The target is Ribonuclease VapC: MIFFDTSVLIAASSPHHASHEACLDRLAAADVRGGACAAHSLAEMYSVFTRIPPPFRIPPAAALQIAQHTSKRFTVVTLTAAEQLAVIRDLAGRELGGGMTCDALIAACARKARATRLYTLNRKHFCKVAPDLTPRIFEP

The starting minibinder is: MSPETKKRVLPILGELIKLGIRIYQRAKKEGDDEIADEAEEILNALYVAYFDVLFEIFDDLDNN

All structures and binding effects described here are computed, and none is measured.

The binder's F55 rests on target Q65, I66 and H69, and its F58 on L24, L27, A28, H69 and R73. Do you think F55A with F58L pushes affinity up or down?

Prediction: Down. A55 only grazes H69, and L58 keeps just H69 and R73. Shrinking both rings probably leaves too much surface uncovered.

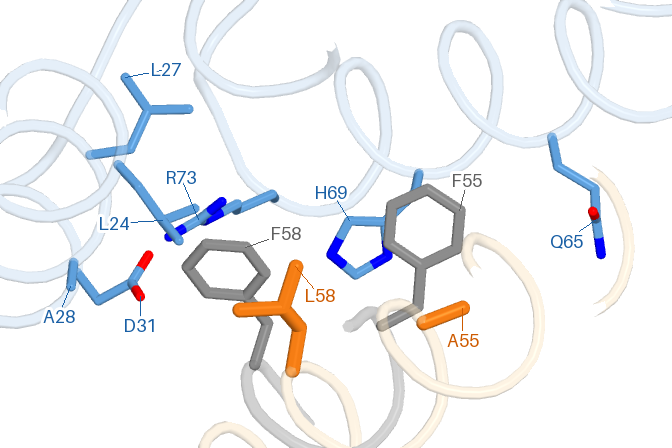
F55A and F58L near target L24, A28, Q65, H69 and R73, with old side chains gray, new ones orange and target residues blue. Here and below, any dashes link polar atoms that lie close in one sampled model; the text counts only contacts that most of the models share.

Binder E40 touches target P54, and binder L54 touches target L24. How would E40D with L54F change engagement?

Prediction: It weakens. Both contacts survive and D40 adds a salt bridge to target R57, but binder F58 loses L24, L27 and A28. The bulkier F54 may displace its neighbor.

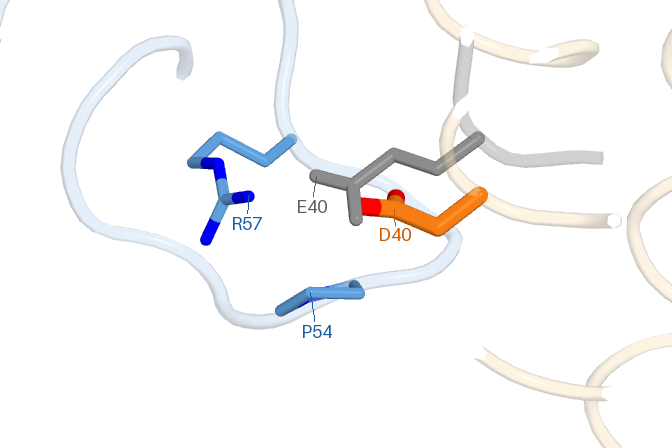
E40D beside target P54 and R57.

Binder Y24 lies against target P54 and P55, while binder F58 spans the patch from L24 to R73. Does Y24F with F58V reduce the binder's hold?

Prediction: Yes, severely. No reliable complex emerges, so the missing hydroxyl and the shorter side chain cannot be judged separately.

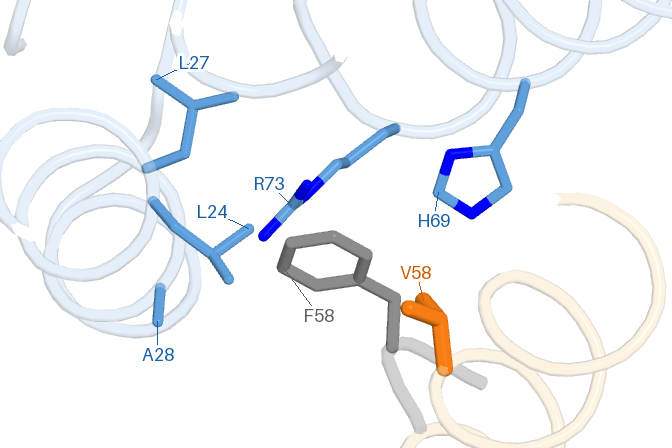
F58V with target L24, L27, A28, H69 and R73.

Binder N44 touches target P59. Would N44D disrupt binding?

Prediction: No, binding looks undisturbed. D44 keeps P59 and pairs with target R57, perhaps too exposed a salt bridge to add much. The baseline, the best design so far, keeps N44.

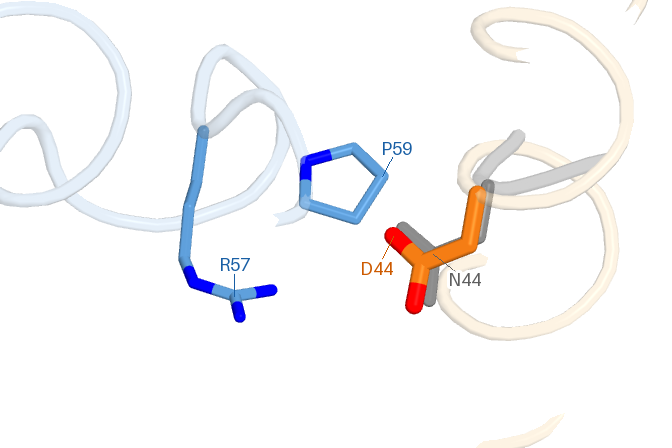
N44D beside target R57 and P59.

Binder D62 forms a salt bridge with target R73. Which way does D62I move affinity?

Prediction: Far down. The binder finds no dependable placement, which suggests that the negative charge helps anchor this end of its second helix.

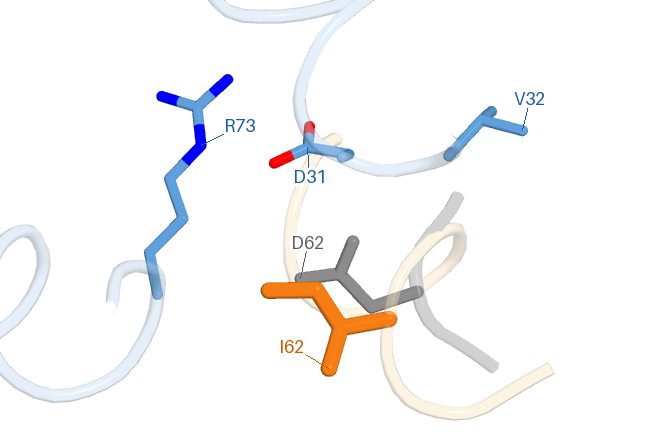
D62I near target D31, V32 and R73.

Return to binder F55, on target Q65, I66 and H69, and F58, on the patch beside it. What would F55E with F58S do to engagement?

Prediction: It weakens. E55 pairs with target K72, S58 merely brushes H69 and K72, and neighboring contacts rearrange. A salt bridge apparently cannot replace the lost aromatic packing, and the starting design remains the baseline.

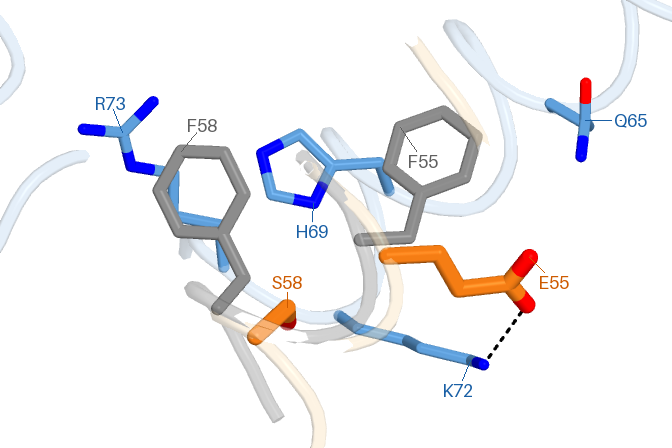
F55E and F58S near target Q65, H69, K72 and R73, with the old binder overlaid on the new pose.

Binder P3 has no lasting target contact, and binder L61 touches target A28. Does P3L with L61I loosen the hold?

Prediction: No, the hold is about the same. L3 stays out of contact and I61 skims target D31, so both positions seem peripheral. Neither substitution is kept.

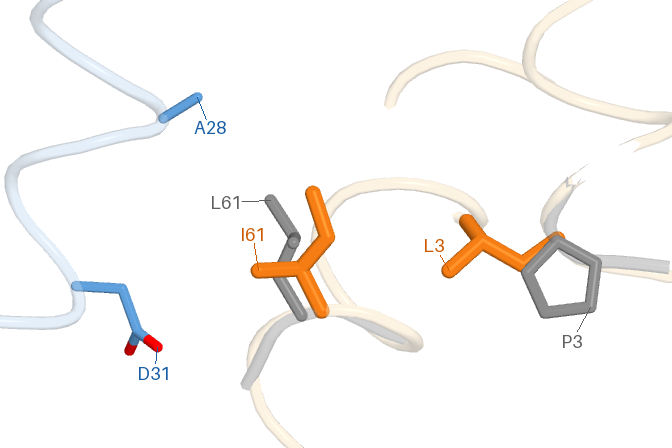
P3L and L61I, with target A28 and D31.

Binder Y50 rests on target P15 and hydrogen-bonds to H20, while binder F55 covers Q65, I66 and H69. Would Y50F with F55H disrupt binding?

Prediction: No, it enhances binding, and this variant becomes the baseline. F50 lies against P15 and H20, and H55 retains the old packing while adding a backbone hydrogen bond with H69. A polar ring may suit those partly polar neighbors, though either substitution could supply the gain.

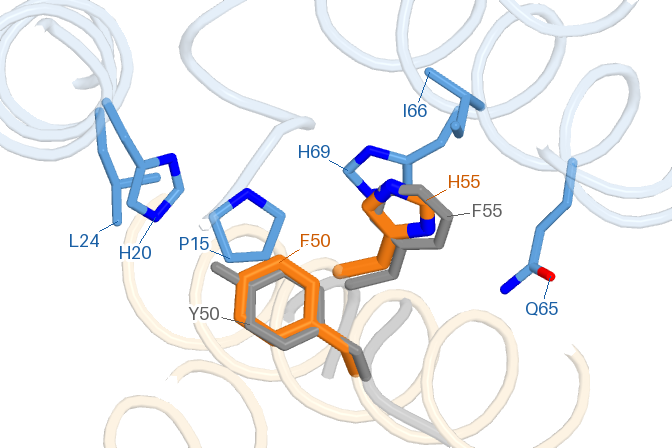
Y50F and F55H with target P15, H20, Q65, I66 and H69.

Binder F51 now sits among target S13, I58, A62 and I66. Would you expect F51L to raise or lower affinity?

Prediction: Raise it, and L51 is carried forward. It touches only A62 and I66, and some nearby contacts lapse, but binder H55 gains a hydrogen bond to target Q65. The smaller side chain may let the helix settle more comfortably.

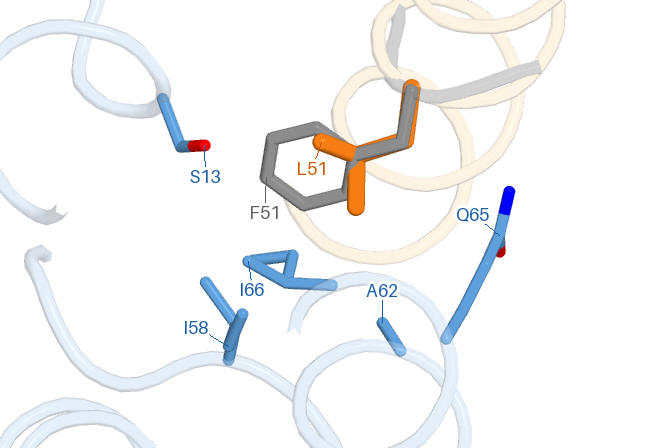
F51L among target S13, I58, A62, Q65 and I66.

Binder F50 packs against target P15. How would F50A alter engagement?

Prediction: It weakens greatly. A50 still reaches P15, but binder L51 loses target A62, and binder D52 and H55 lose their hydrogen bonds to Q65. The ring probably helps position the helix.

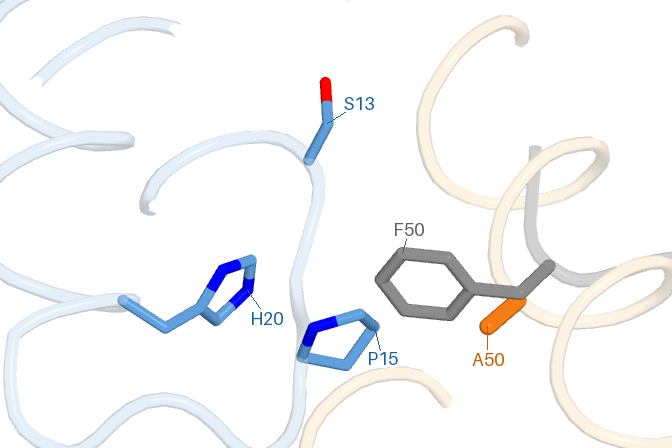
F50A near target S13, P15 and H20.

Binder F58 covers its patch from target L24 to R73, and binder D59 hydrogen-bonds to H69 and pairs with K72. Does F58M with D59W reduce the hold?

Prediction: Yes, sharply. M58 preserves most of the packing, whereas W59 has no stable partner. The loss of the aspartate's polar bonds is the likelier cause, though it is not isolated.

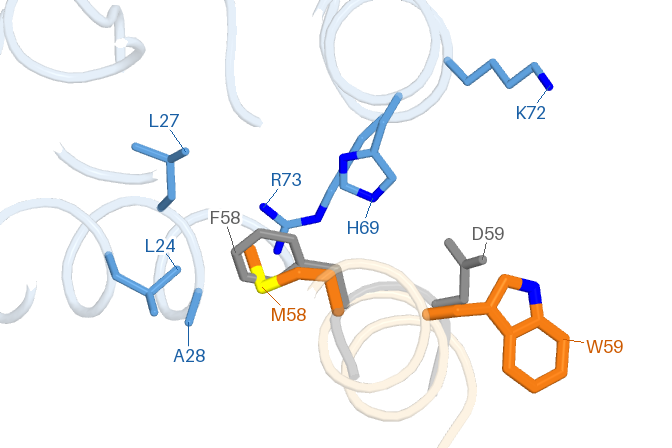
F58M and D59W with target L24, A28, H69, K72 and R73.

Binder F58 still touches target L24, L27, A28, H69 and R73. Would F58L alone disrupt binding?

Prediction: No, binding looks much the same, and F58 stays. L58 retains A28, H69 and R73, which is apparently enough. That casts suspicion on F55A in the first variant, although the baseline has since changed.

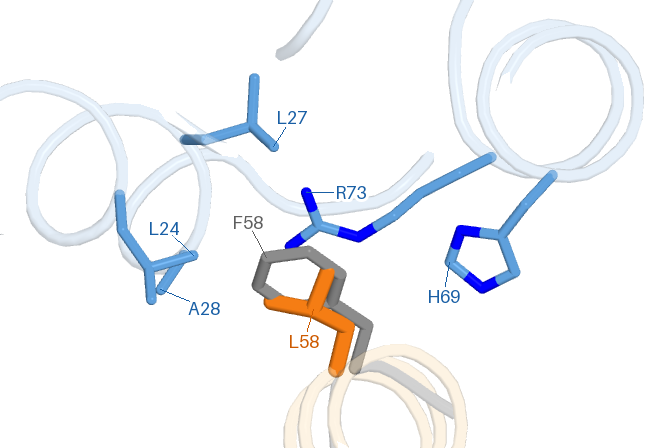
F58L with target L24, L27, A28, H69 and R73.

Binder F50 meets target P15, while binder D62 touches V32 and pairs with R73. Where does F50L with D62R send affinity?

Prediction: Far down, with no trustworthy pose. An arginine facing R73 would plausibly be repelled, and losing the ring at 50 may add to the cost.

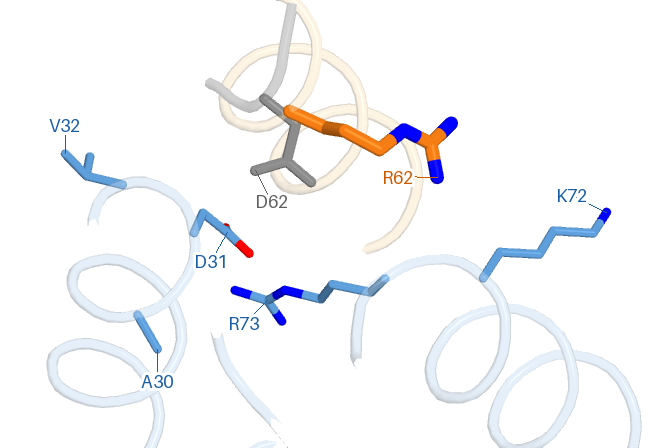
D62R near target D31, V32, K72 and R73.

On the binder's first helix, I21 nestles against target H16, P55 and F56. How would I21S affect engagement?

Prediction: It weakens considerably. S21 retains P55 and F56 but loses H16, and the salt bridge from binder D59 to target K72 disappears. A small polar residue probably fills this largely hydrophobic site poorly.

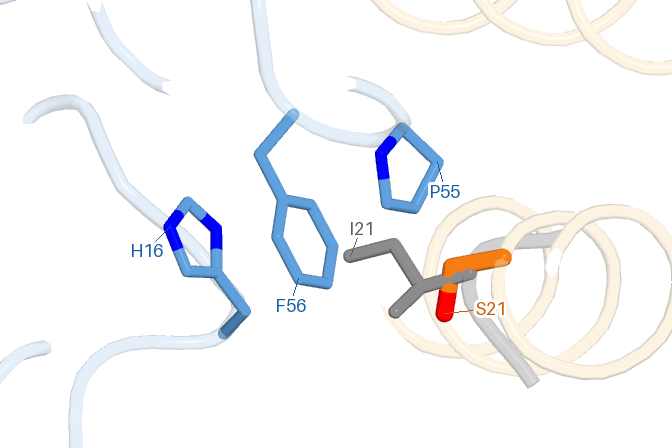
I21S with target H16, P55 and F56.

Binder H55 hydrogen-bonds to target Q65 and leans on H69, and binder L61 touches A28. Does H55F with L61F lessen the hold?

Prediction: Yes, greatly. F55 contacts Q65, I66 and H69 without the hydrogen bond, F61 hardly reaches target D31, and binder D59 loses its salt bridge to K72. This fits a preference for histidine at 55, though F61 may share the blame.

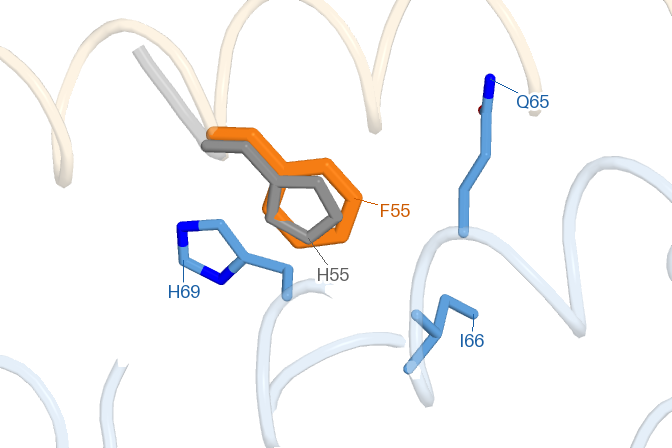
H55F beside target Q65, I66 and H69.

Binder L10 just brushes target L24, and binder Y47 lies on target P15 and I58. Would L10R with Y47M disrupt binding?

Prediction: No, it enhances binding, and both enter the baseline. R10 forms a salt bridge with target E21 and lies along L24, which binder F58 releases. M47 keeps the tyrosine's partners. The charge pair is an appealing explanation, but a flexible methionine may also fit better.

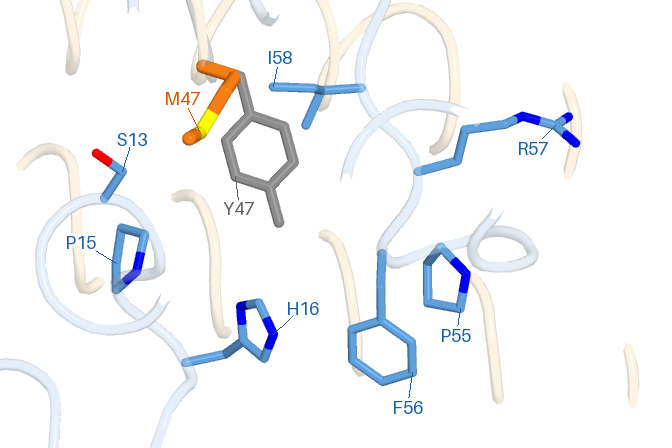
Y47M among target P15, H16, P55, F56 and I58.

Binder L51 touches target A62 and I66, and binder F58 touches L27, A28, H69 and R73. Does L51Y with F58I push affinity up or down?

Prediction: Steeply down, and no convincing complex forms. Tyrosine may crowd a site that prefers leucine to phenylalanine, but I58 could also be responsible.

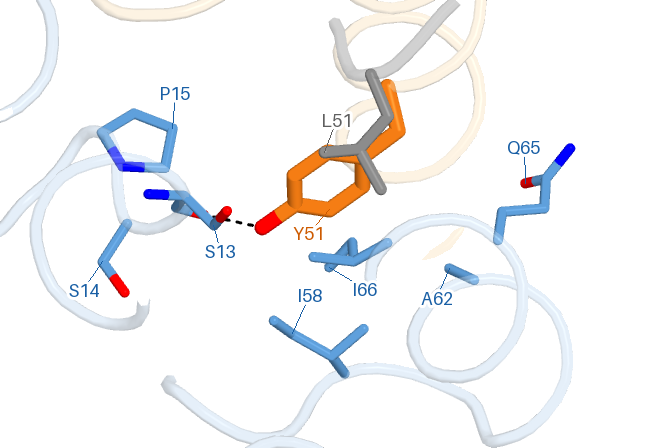
L51Y among target S13, I58, A62, Q65 and I66.

Binder M47 rests on target P15 and I58, and binder D62 pairs with R73. How would M47W with D62I change engagement?

Prediction: It weakens greatly. W47 adds target H16, while I62 touches R73 without a salt bridge. D62I already fares badly alone, so the lost charge may be explanation enough.

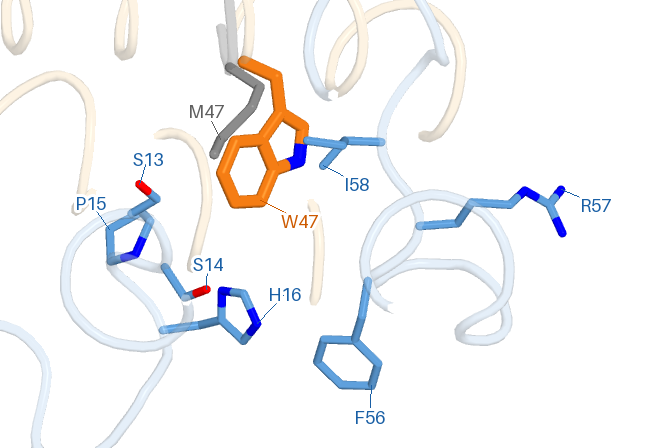
M47W near target P15, H16 and I58.

Binder K18 lies against target H16, and binder L61 against A28. Does K18L with L61N reduce the hold?

Prediction: Yes, drastically. No credible pose remains, and the modest contacts of the old residues do not explain so large a loss.

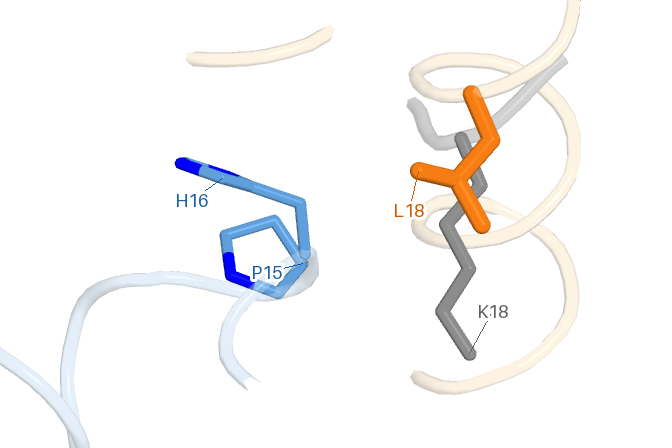
K18L near target P15 and H16.

The best design combines L10R, Y47M, Y50F, F51L and F55H, and is predicted to bind far better than the start: MSPETKKRVRPILGELIKLGIRIYQRAKKEGDDEIADEAEEILNALMVAFLDVLHEIFDDLDNN

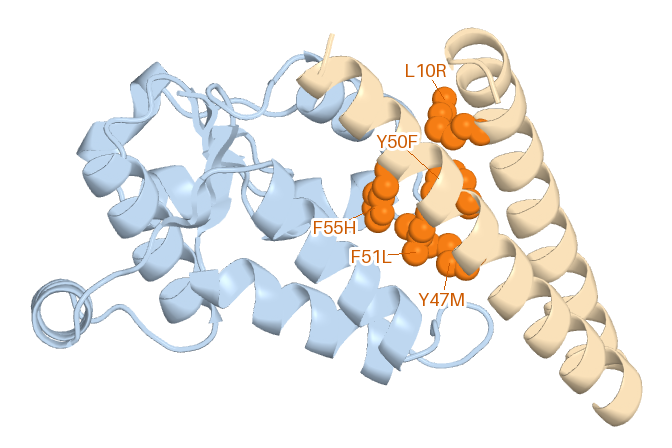
The final complex, with the target pale blue, the binder pale orange and side chains that differ from the start as orange spheres.

So what does this target want? The predictions favor hydrophobic side chains of the right size: isoleucine at binder position 21 against target H16, P55 and F56, a phenylalanine ring at 50 against P15, and leucine at 51 against A62 and I66. At 58, phenylalanine or leucine serves against target A28, H69 and R73.

Around this packing, they favor polar partners, most clearly aspartate at binder position 62 for target R73. Variants with several substitutions also support histidine at 55 for Q65 and H69, aspartate at 59 for H69 and K72, and arginine at 10 for E21, together with methionine at 47 on P15 and I58.

The predictions discourage very small residues at 21 or 50, removing the charge at 62, and probably a bulky ring at 51. They also caution against valuing every new salt bridge, since those added to target R57 bring no computed gain.